Redesigning a nanobody against a bacterial rhodanese domain-containing protein

The target, a rhodanese domain-containing protein: MQAPPVHQRDFIMVFRNILPLVMNLESISTEELNGILAQENVHVFDMNDSSRWQQTHIPGAQNLDPNSISESDLNADKNSTLVFYCSNPMCRKAPNAAKKVKGMGFNDVRVLSAGITGWMSDGYEVEAA

The starting nanobody, numbered sequentially along its chain: QVQLVESGGGLAKPGGSLRLSCVATGTISSLYFMGWYRQAPGKDRELVAEISSRGRTKYADSVKGRFTISRDDAKNAVYLQMSDLKSEDTAVYYCNIREFLPIDDDFKIRDYWGQGTRVTVSS

A model of the two together, with the target as the first chain:
């Protein structure tokens, strides 16, 4: 039996961290995020459309418009851990937002490249609004 | 298009065991859950067990400790080992695959369902 060819989605799953790597951004895995999610100094920001966030999001994630993020929207100390995600590893909304927020002087900004699809596929809990 | 074929249902006595099998055919992405749901007469369909692409499992409280879900990725198969069966386990059991499809900056969720396999537990 010949193995099926590698799907584009399989490539995306294997190489989740390509976008943050080439943008000089720190990444975080689904497993690591799940392990720190309950900490009060960890803030998770969902860059997906509001309707998507309402349907499913990482527990406690705040929905922000990636095109209009202000420092006050983050409501976090400069040394807090800020995690940004959108839908999947090819989605640029979260890396772009993270780069912008680093420019505001936040010291610990990370991208969950897996996005909500990787989070769900890896088996972690979600919330709905 | 994905098709799901369930097998292994039937009649069991209380305290008995059954093993349900579900084999998927067709093209499935690498981002999916597999699971079992059940529907008893006059009740809504409920989750029994699910297993993620990385092998993480989740069970309904009513079956925890008695049922074990497993998967065989080489066969695109999911199994439900049912032990210590009780009359309240009587239901039609449905195999489910939930596929997560990235599309540009968004995604879609697709659910595939089997036709169901009947499990009857009676003395």
């Amino acid at each position: 039996m010949q193995a099926p060819p590698v799907h584009q989605r399989d490539f995306i799953m294997v190489f989740r961290n390509i976008l943050p790597l080439v943008m000089n951004l720190e990444s975080i895995s689904t497993e690591e995020l799940n392990g720190i999610l309950a900490q009060e100094n960890v803030h998770v920001f969902d860059m997906n459309d509001s309707s998507r966030w309402q349907q499913t999001h990482i527990p406690g994630a705040q929905n922000l418009d990636p095109n209009s993020i202000s420092e006050s929207d983050l409501n976090a100390d400069k040394n807090s851990t800020l995690v940004f995600y959108c839908s999947n590893p090819m989605c640029r909304k979260a890396p772009n937002a993270a780069k912008k927020v680093k420019g505001m002087g936040f010291n610990d900004v990370r991208v969950l490249s897996a996005g909500i699809t990787g989070w769900m596929s890896d088996g972690y809990e979600v919330e709905a609004a | 298009q994905v098709q799901l074929v369930e097998s292994g249902g039937g009649l069991a006595k209380p305290g008995g065991s059954l093993r349900l099998s579900c084999v998927a055919t067709g093209t499935i992405s690498s981002l999916y859950f597999m699971g079992w749901y059940r529907q008893a007469p006059g009740k809504d369909r409920e989750l029994v067990a699910e297993i993620s692409s990385r092998g993480r499992t989740k069970y309904a409280d009513s079956v925890k400790g008695r049922f074990t879900i497993s998967r065989d990725d080489a066969k695109n198969a999911v199994y439900l080992q049912m032990s210590d069966l009780k009359s309240e386990d009587t239901a039609v059991y449905y195999c489910n695959i939930r596929e997560f499809l990235p599309i540009d900056d968004d995604f879609k969720i697709r659910d595939y369902w089997g036709q169901g396999t009947r499990v009857t537990v009676s003395s």

All structures and binding outcomes here were predicted, not measured.

The first variant combined p.Ser53Leu in the binder's CDR2 loop with p.Asp105Ser and p.Phe107Tyr in CDR3. Ser53 had hydrogen-bonded to target Ser121, Asp105 had touched target Cys91 and Lys93, and Phe107 had rested against target Arg52, Ile116, Thr117 and Met120. Predicted binding was reduced, so the starting design remained the reference, the best so far. No reliable pose emerged to show why.

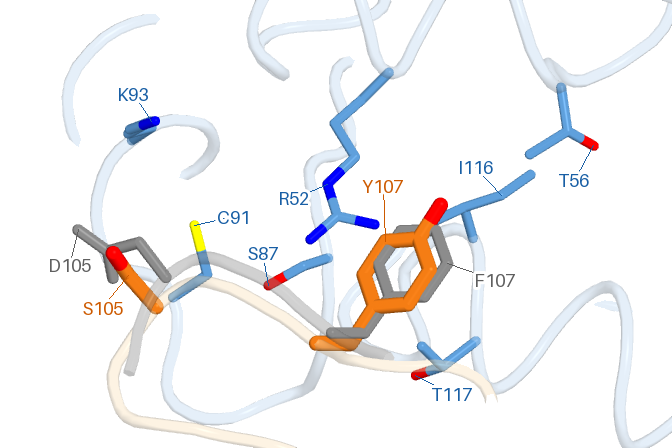
Replacements p.Phe107Tyr and p.Asp105Ser, with old side chains gray, new ones orange, and target residues including Arg52 and Lys93 blue. These views use one predicted model apiece and draw its polar contacts as dashes; some don't hold up in repeat predictions, and the text doesn't count them.

Next came p.Lys58Val in CDR2 and p.Leu101Asp in CDR3. Lys58 had grazed target Glu125, and Leu101 had lain against target Arg9. The modelled interaction got weaker. The placement was uncertain, but an acid near arginine may have been a poor trade for nonpolar contact.

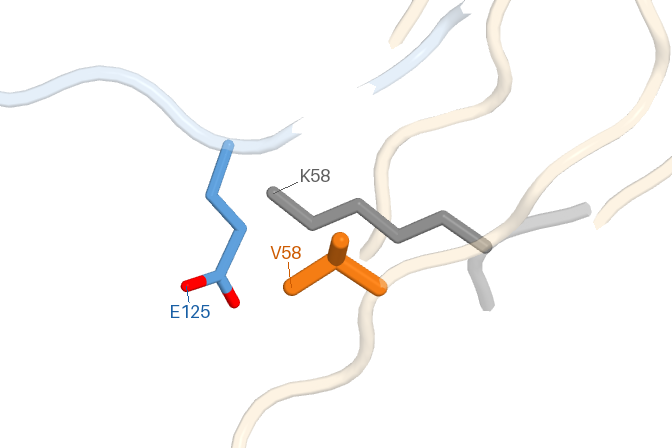
Replacement p.Lys58Val beside target Glu125.

The CDR1 replacements p.Ser29Asp and p.Leu31Arg accompanied p.Phe107Val. Ser29 had touched target Arg9, Leu31 target Met13 and Ser121, and Phe107 the target patch around Ile116. This was a poorer predicted binder, without a dependable pose. Shrinking a ring and adding charge beside methionine could both have cost hydrophobic contact.

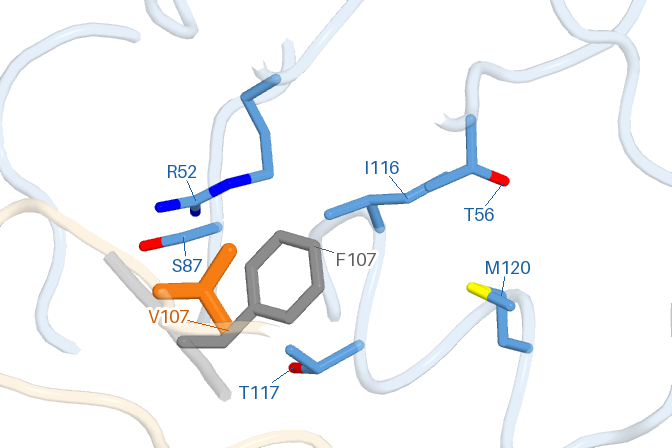
Replacement p.Phe107Val with target Arg52, Ile116 and Met120.

Another variant paired p.Ser53Gly with p.Asp106Asn in CDR3. Ser53 had bonded to target Ser121, while Asp106 had formed a salt bridge with target Arg52. The modelled interface deteriorated. Losing the hydroxyl or the charge might have been responsible, though the geometry was unresolved.

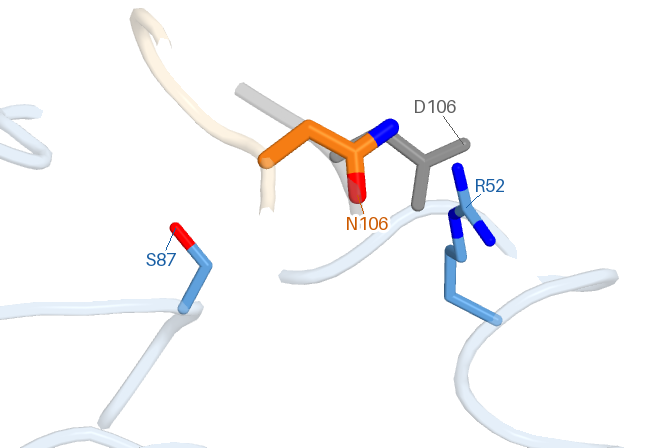
Replacement p.Asp106Asn near target Arg52 and Ser87.

Replacements p.Ser53Asn, p.Arg54Asp and p.Phe100Met all faced one target helix. Ser53 had bonded to its Ser121, Arg54 had paired with its Asp122, and Phe100 in CDR3 had covered its Thr117, Met120 and Ser121. The variant was expected to be a weaker binder. It had no trustworthy pose, leaving the lost ring and salt bridge as possible causes.

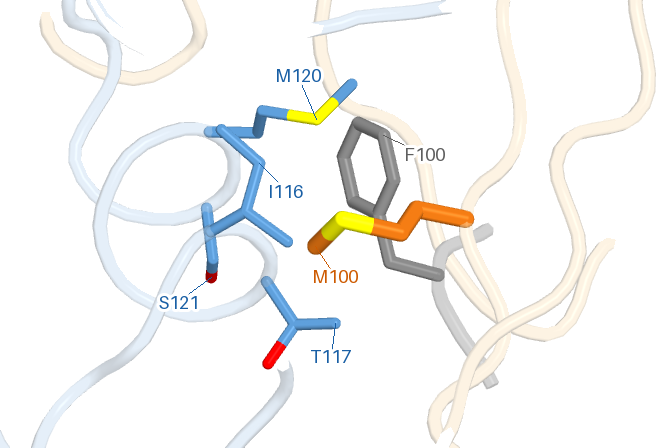
Replacement p.Phe100Met with target Thr117, Met120 and Ser121.

Two tyrosines entered through p.Ser29Tyr and p.Phe107Tyr. Ser29 had met target Arg9, and Phe107 had lain against target Arg52, Ile116, Thr117 and Met120. Predicted binding was improved, and this variant became the reference. Tyr29 only brushed target Ile12, while Tyr107 kept the old contacts, including a backbone hydrogen bond to target Arg52. A ring bearing a hydroxyl plausibly suited that partly polar patch, but neither replacement was tested alone.

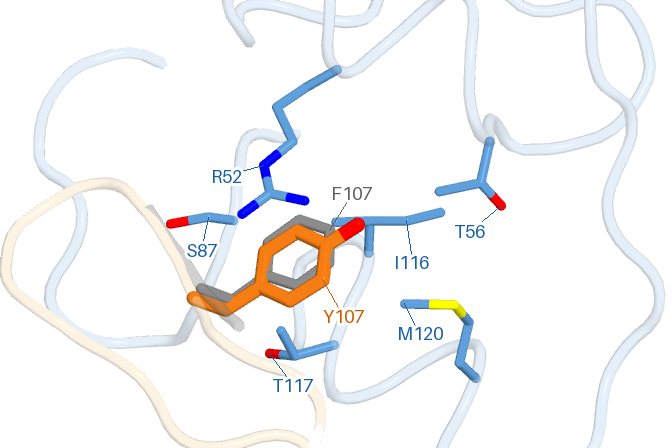
Replacement p.Phe107Tyr among target Arg52, Ile116, Thr117 and Met120.

On this background came p.Tyr29Leu and p.Asp106Glu. Tyr29 had skimmed target Ile12, and Asp106 had paired with target Arg52. The modelled interaction got weaker. Leu29 made no lasting contact. Glu106 kept the salt bridge but approached target Asp49, and binder Asp105 lost its backbone hydrogen bond to target Ser87. The longer acid may have introduced repulsion and disturbed the loop.

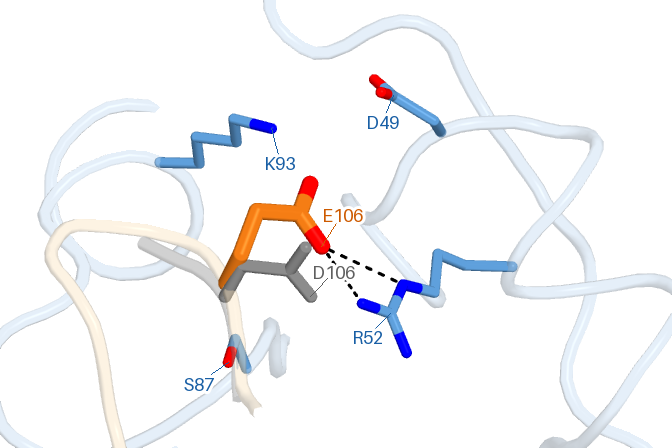
Replacement p.Asp106Glu with target Asp49, Arg52 and Ser87.

Replacements p.Arg54Val and p.Asp106His were joined by the reversion p.Tyr107Phe. Arg54 and Asp106 had formed salt bridges with target Asp122 and Arg52, respectively, and Tyr107 had covered the target's Ile116 patch. Predicted binding was greatly reduced. No convincing pose was found, but removing two charge pairs at once was a plausible cause.

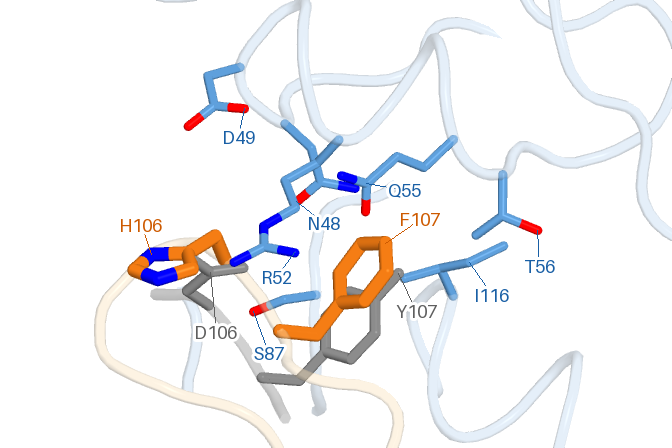
Replacements p.Tyr107Phe and p.Asp106His near target Asp49, Arg52 and Ile116.

All three binding loops changed with p.Leu31Pro, p.Arg56Thr and p.Pro102Ile. Leu31 had touched target Arg9, Ile12, Met13 and Ser121, Arg56 target Gly123 and Tyr124, and Pro102 target Asn88. The result was a much poorer predicted binder that could not be placed reliably. Because proline restricts the backbone, adding one and removing another may have reshaped the loops.

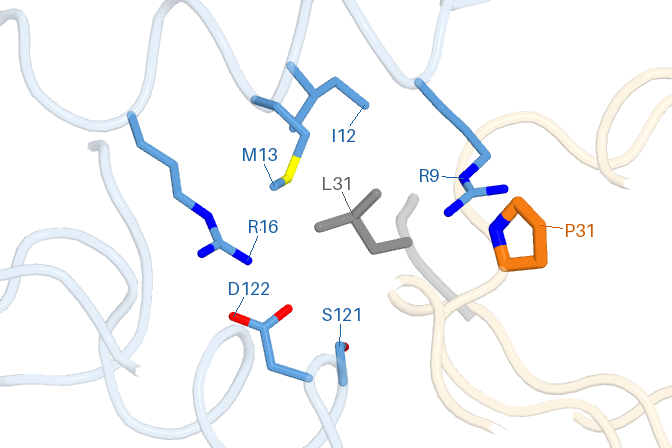
Replacement p.Leu31Pro, overlaid on the reference pose, near target Arg9, Ile12 and Met13.

The next variant carried p.Ser30His, p.Arg54Tyr and p.Phe100Gln. Ser30 had just reached target Ile12, Arg54 had paired with target Asp122, and Phe100 had leaned on the target helix around Met120. The modelled interface deteriorated sharply, leaving no clear pose. Polar glutamine may have substituted badly for the ring, and tyrosine could not supply arginine's charge.

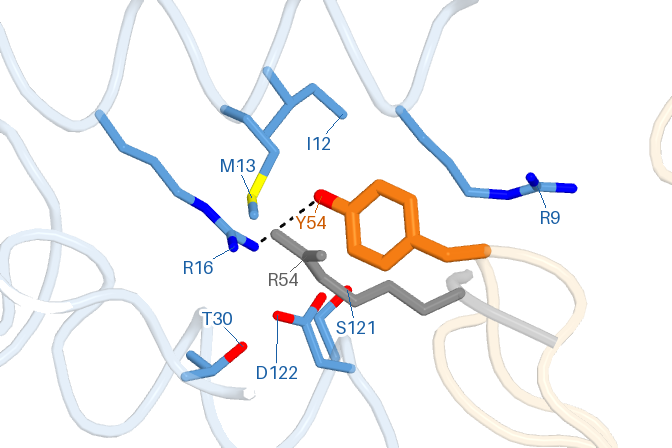
Replacement p.Arg54Tyr with target Met13, Arg16 and Asp122.

Replacements p.Tyr29Phe and p.Tyr32Ile in CDR1 came with p.Ser52His in CDR2. Tyr29 had grazed target Ile12, Tyr32 had lacked a steady partner, and Ser52 had hydrogen-bonded to the backbone of target Asp122. The modelled interaction got much weaker. The arrangement was uncertain, though histidine might have been too bulky for serine's place.

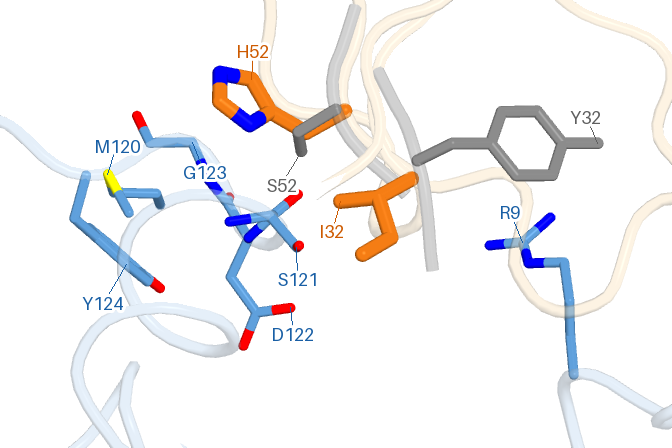
Replacements p.Ser52His and p.Tyr32Ile, overlaid on the reference pose, with target Arg9 and Asp122.

Then p.Thr27Ala in CDR1 was combined with p.Asp105Val and p.Asp106Pro. Thr27 had made no persistent contact, whereas both aspartates had formed backbone hydrogen bonds to target Ser87 and Asp106 had paired with target Arg52. This variant was expected to be a far weaker binder. Its pose was doubtful, but nonpolar residues probably fitted poorly beside target Arg52 and Lys93, and proline also lacks a backbone hydrogen to donate.

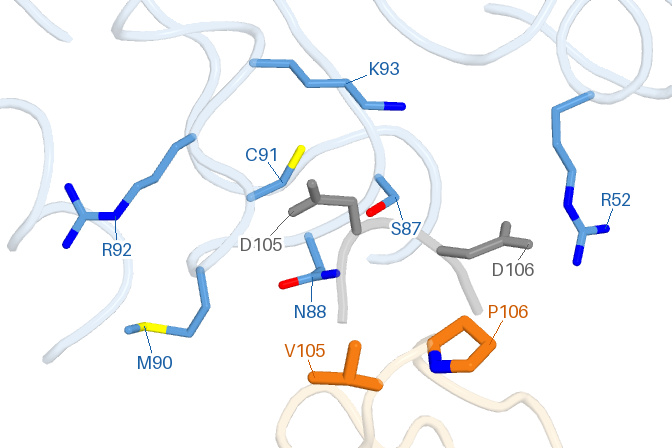
Replacements p.Asp105Val and p.Asp106Pro, overlaid on the reference pose, near target Arg52, Ser87 and Lys93.

The pair p.Thr27Asn and p.Asp106Thr revisited the unengaged Thr27 and the acid facing target Arg52. Predicted binding was reduced. Asn27 found no stable partner, and the pose shifted. Thr106 kept backbone bonds to target Ser87 and Asn88 but offered target Arg52 only a hydrogen bond, suggesting that the charge had mattered.

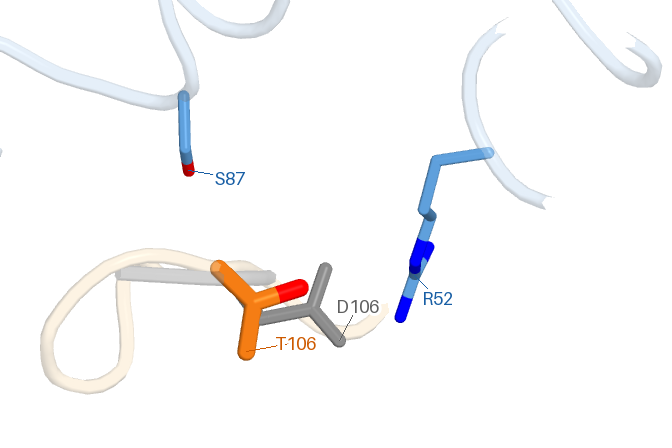
Replacement p.Asp106Thr beside target Arg52 and Ser87.

Another variant combined p.Ile28Leu and p.Phe33Ile in CDR1 with p.Lys108Glu in CDR3. Only Phe33 had steadily touched the target, at Met120, Ser121 and Gly123. The modelled interface improved greatly, and all three replacements passed into the reference. Leu28 lightly touched target Ala3, Pro4 and Gln8, Ile33 retained only target Ser121, and Glu108 had no regular partner. Binder Asp106 lost its backbone bonds to target Ser87 and Asn88. These local changes did not explain the gain. Binder Tyr32 and framework Asp73 engaged target Arg9 in this model, so the nanobody may have settled more favorably.

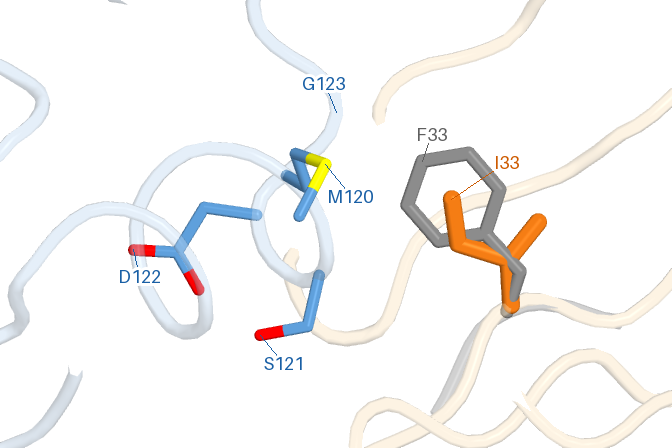
Replacement p.Phe33Ile with target Met120, Ser121 and Gly123.

Next were p.Tyr32Pro, p.Arg54Asp and p.Phe100Tyr. Tyr32 had hydrogen-bonded to target Arg9, Arg54 had touched target Met13 and Asp122, and Phe100 had covered target Thr117, Met120 and Ser121. This was a much poorer predicted binder. Pro32 lost contact, and Tyr100 no longer reached target Ser121. Asp54 gained a salt bridge to target Arg9, but binder Asp73 lost its own. The new bonds apparently did not compensate for those disrupted.

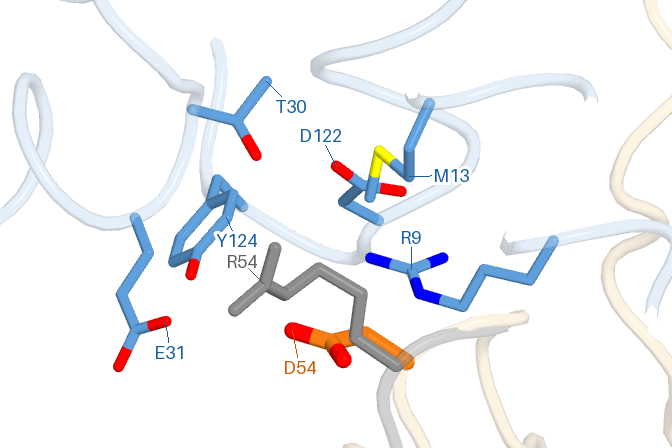
Replacement p.Arg54Asp near target Arg9, Met13 and Asp122.

Replacements p.Ser30Asn, p.Ser53Asn and p.Asp104Gly were tried together. Ser30 had brushed target Ile12, Ser53 had hydrogen-bonded to target Ser121 and Asp122, and the Asp104 backbone in CDR3 had bonded to target Asn88. Predicted binding was essentially unchanged, and the reference stayed. Asn30 grazed target Met13, while Asn53 and Gly104 kept backbone bonds to target Ser121 and Asn88, respectively. Such bonds need no particular side chain, which may explain the tolerance.

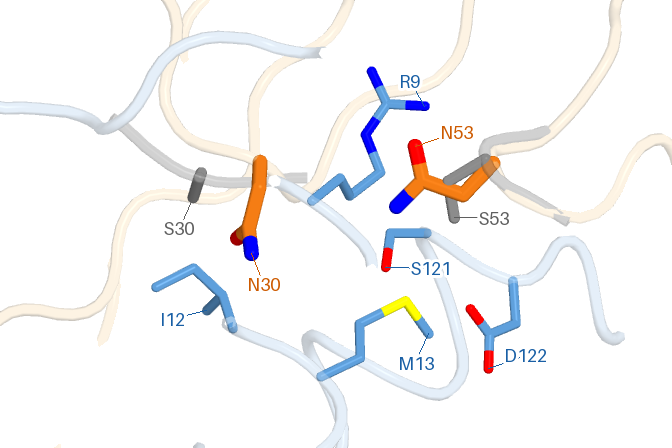
Replacements p.Ser53Asn and p.Ser30Asn with target Met13, Ser121 and Asp122.

The best design carried p.Ile28Leu, p.Ser29Tyr, p.Phe33Ile, p.Phe107Tyr and p.Lys108Glu. Its interface was modelled with confidence, and it was expected to be a far stronger binder than the start.

Its sequence: QVQLVESGGGLAKPGGSLRLSCVATGTLYSLYIMGWYRQAPGKDRELVAEISSRGRTKYADSVKGRFTISRDDAKNAVYLQMSDLKSEDTAVYYCNIREFLPIDDDYEIRDYWGQGTRVTVSS

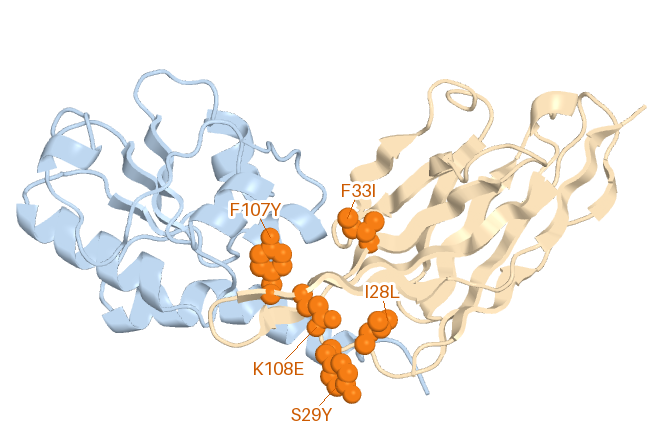
The final complex, with the target pale blue, the binder pale orange and side chains that differ from the start as orange spheres.

Since replacements always came in groups, preferences at single positions remained inferences. The predictions favored aromatic binder residues, Phe100 and Tyr107, against the target helix around Thr117 and Met120, and a short acid, binder Asp106, opposite target Arg52. They favored small polar residues at binder positions 52 and 53, with Arg54, beside target Ser121 and Asp122, although Asn53 was tolerated in one combination. Around target Arg9, the binder relied on nonpolar Leu31, hydrogen-bonding Tyr32 and acidic Asp73, while its Leu28, Ile33 and Glu108 were favored as a set. The predictions argued against lengthening or neutralizing binder Asp106, replacing Arg54, removing the rings at 100 or 107, and putting proline at 31, 32 or 106.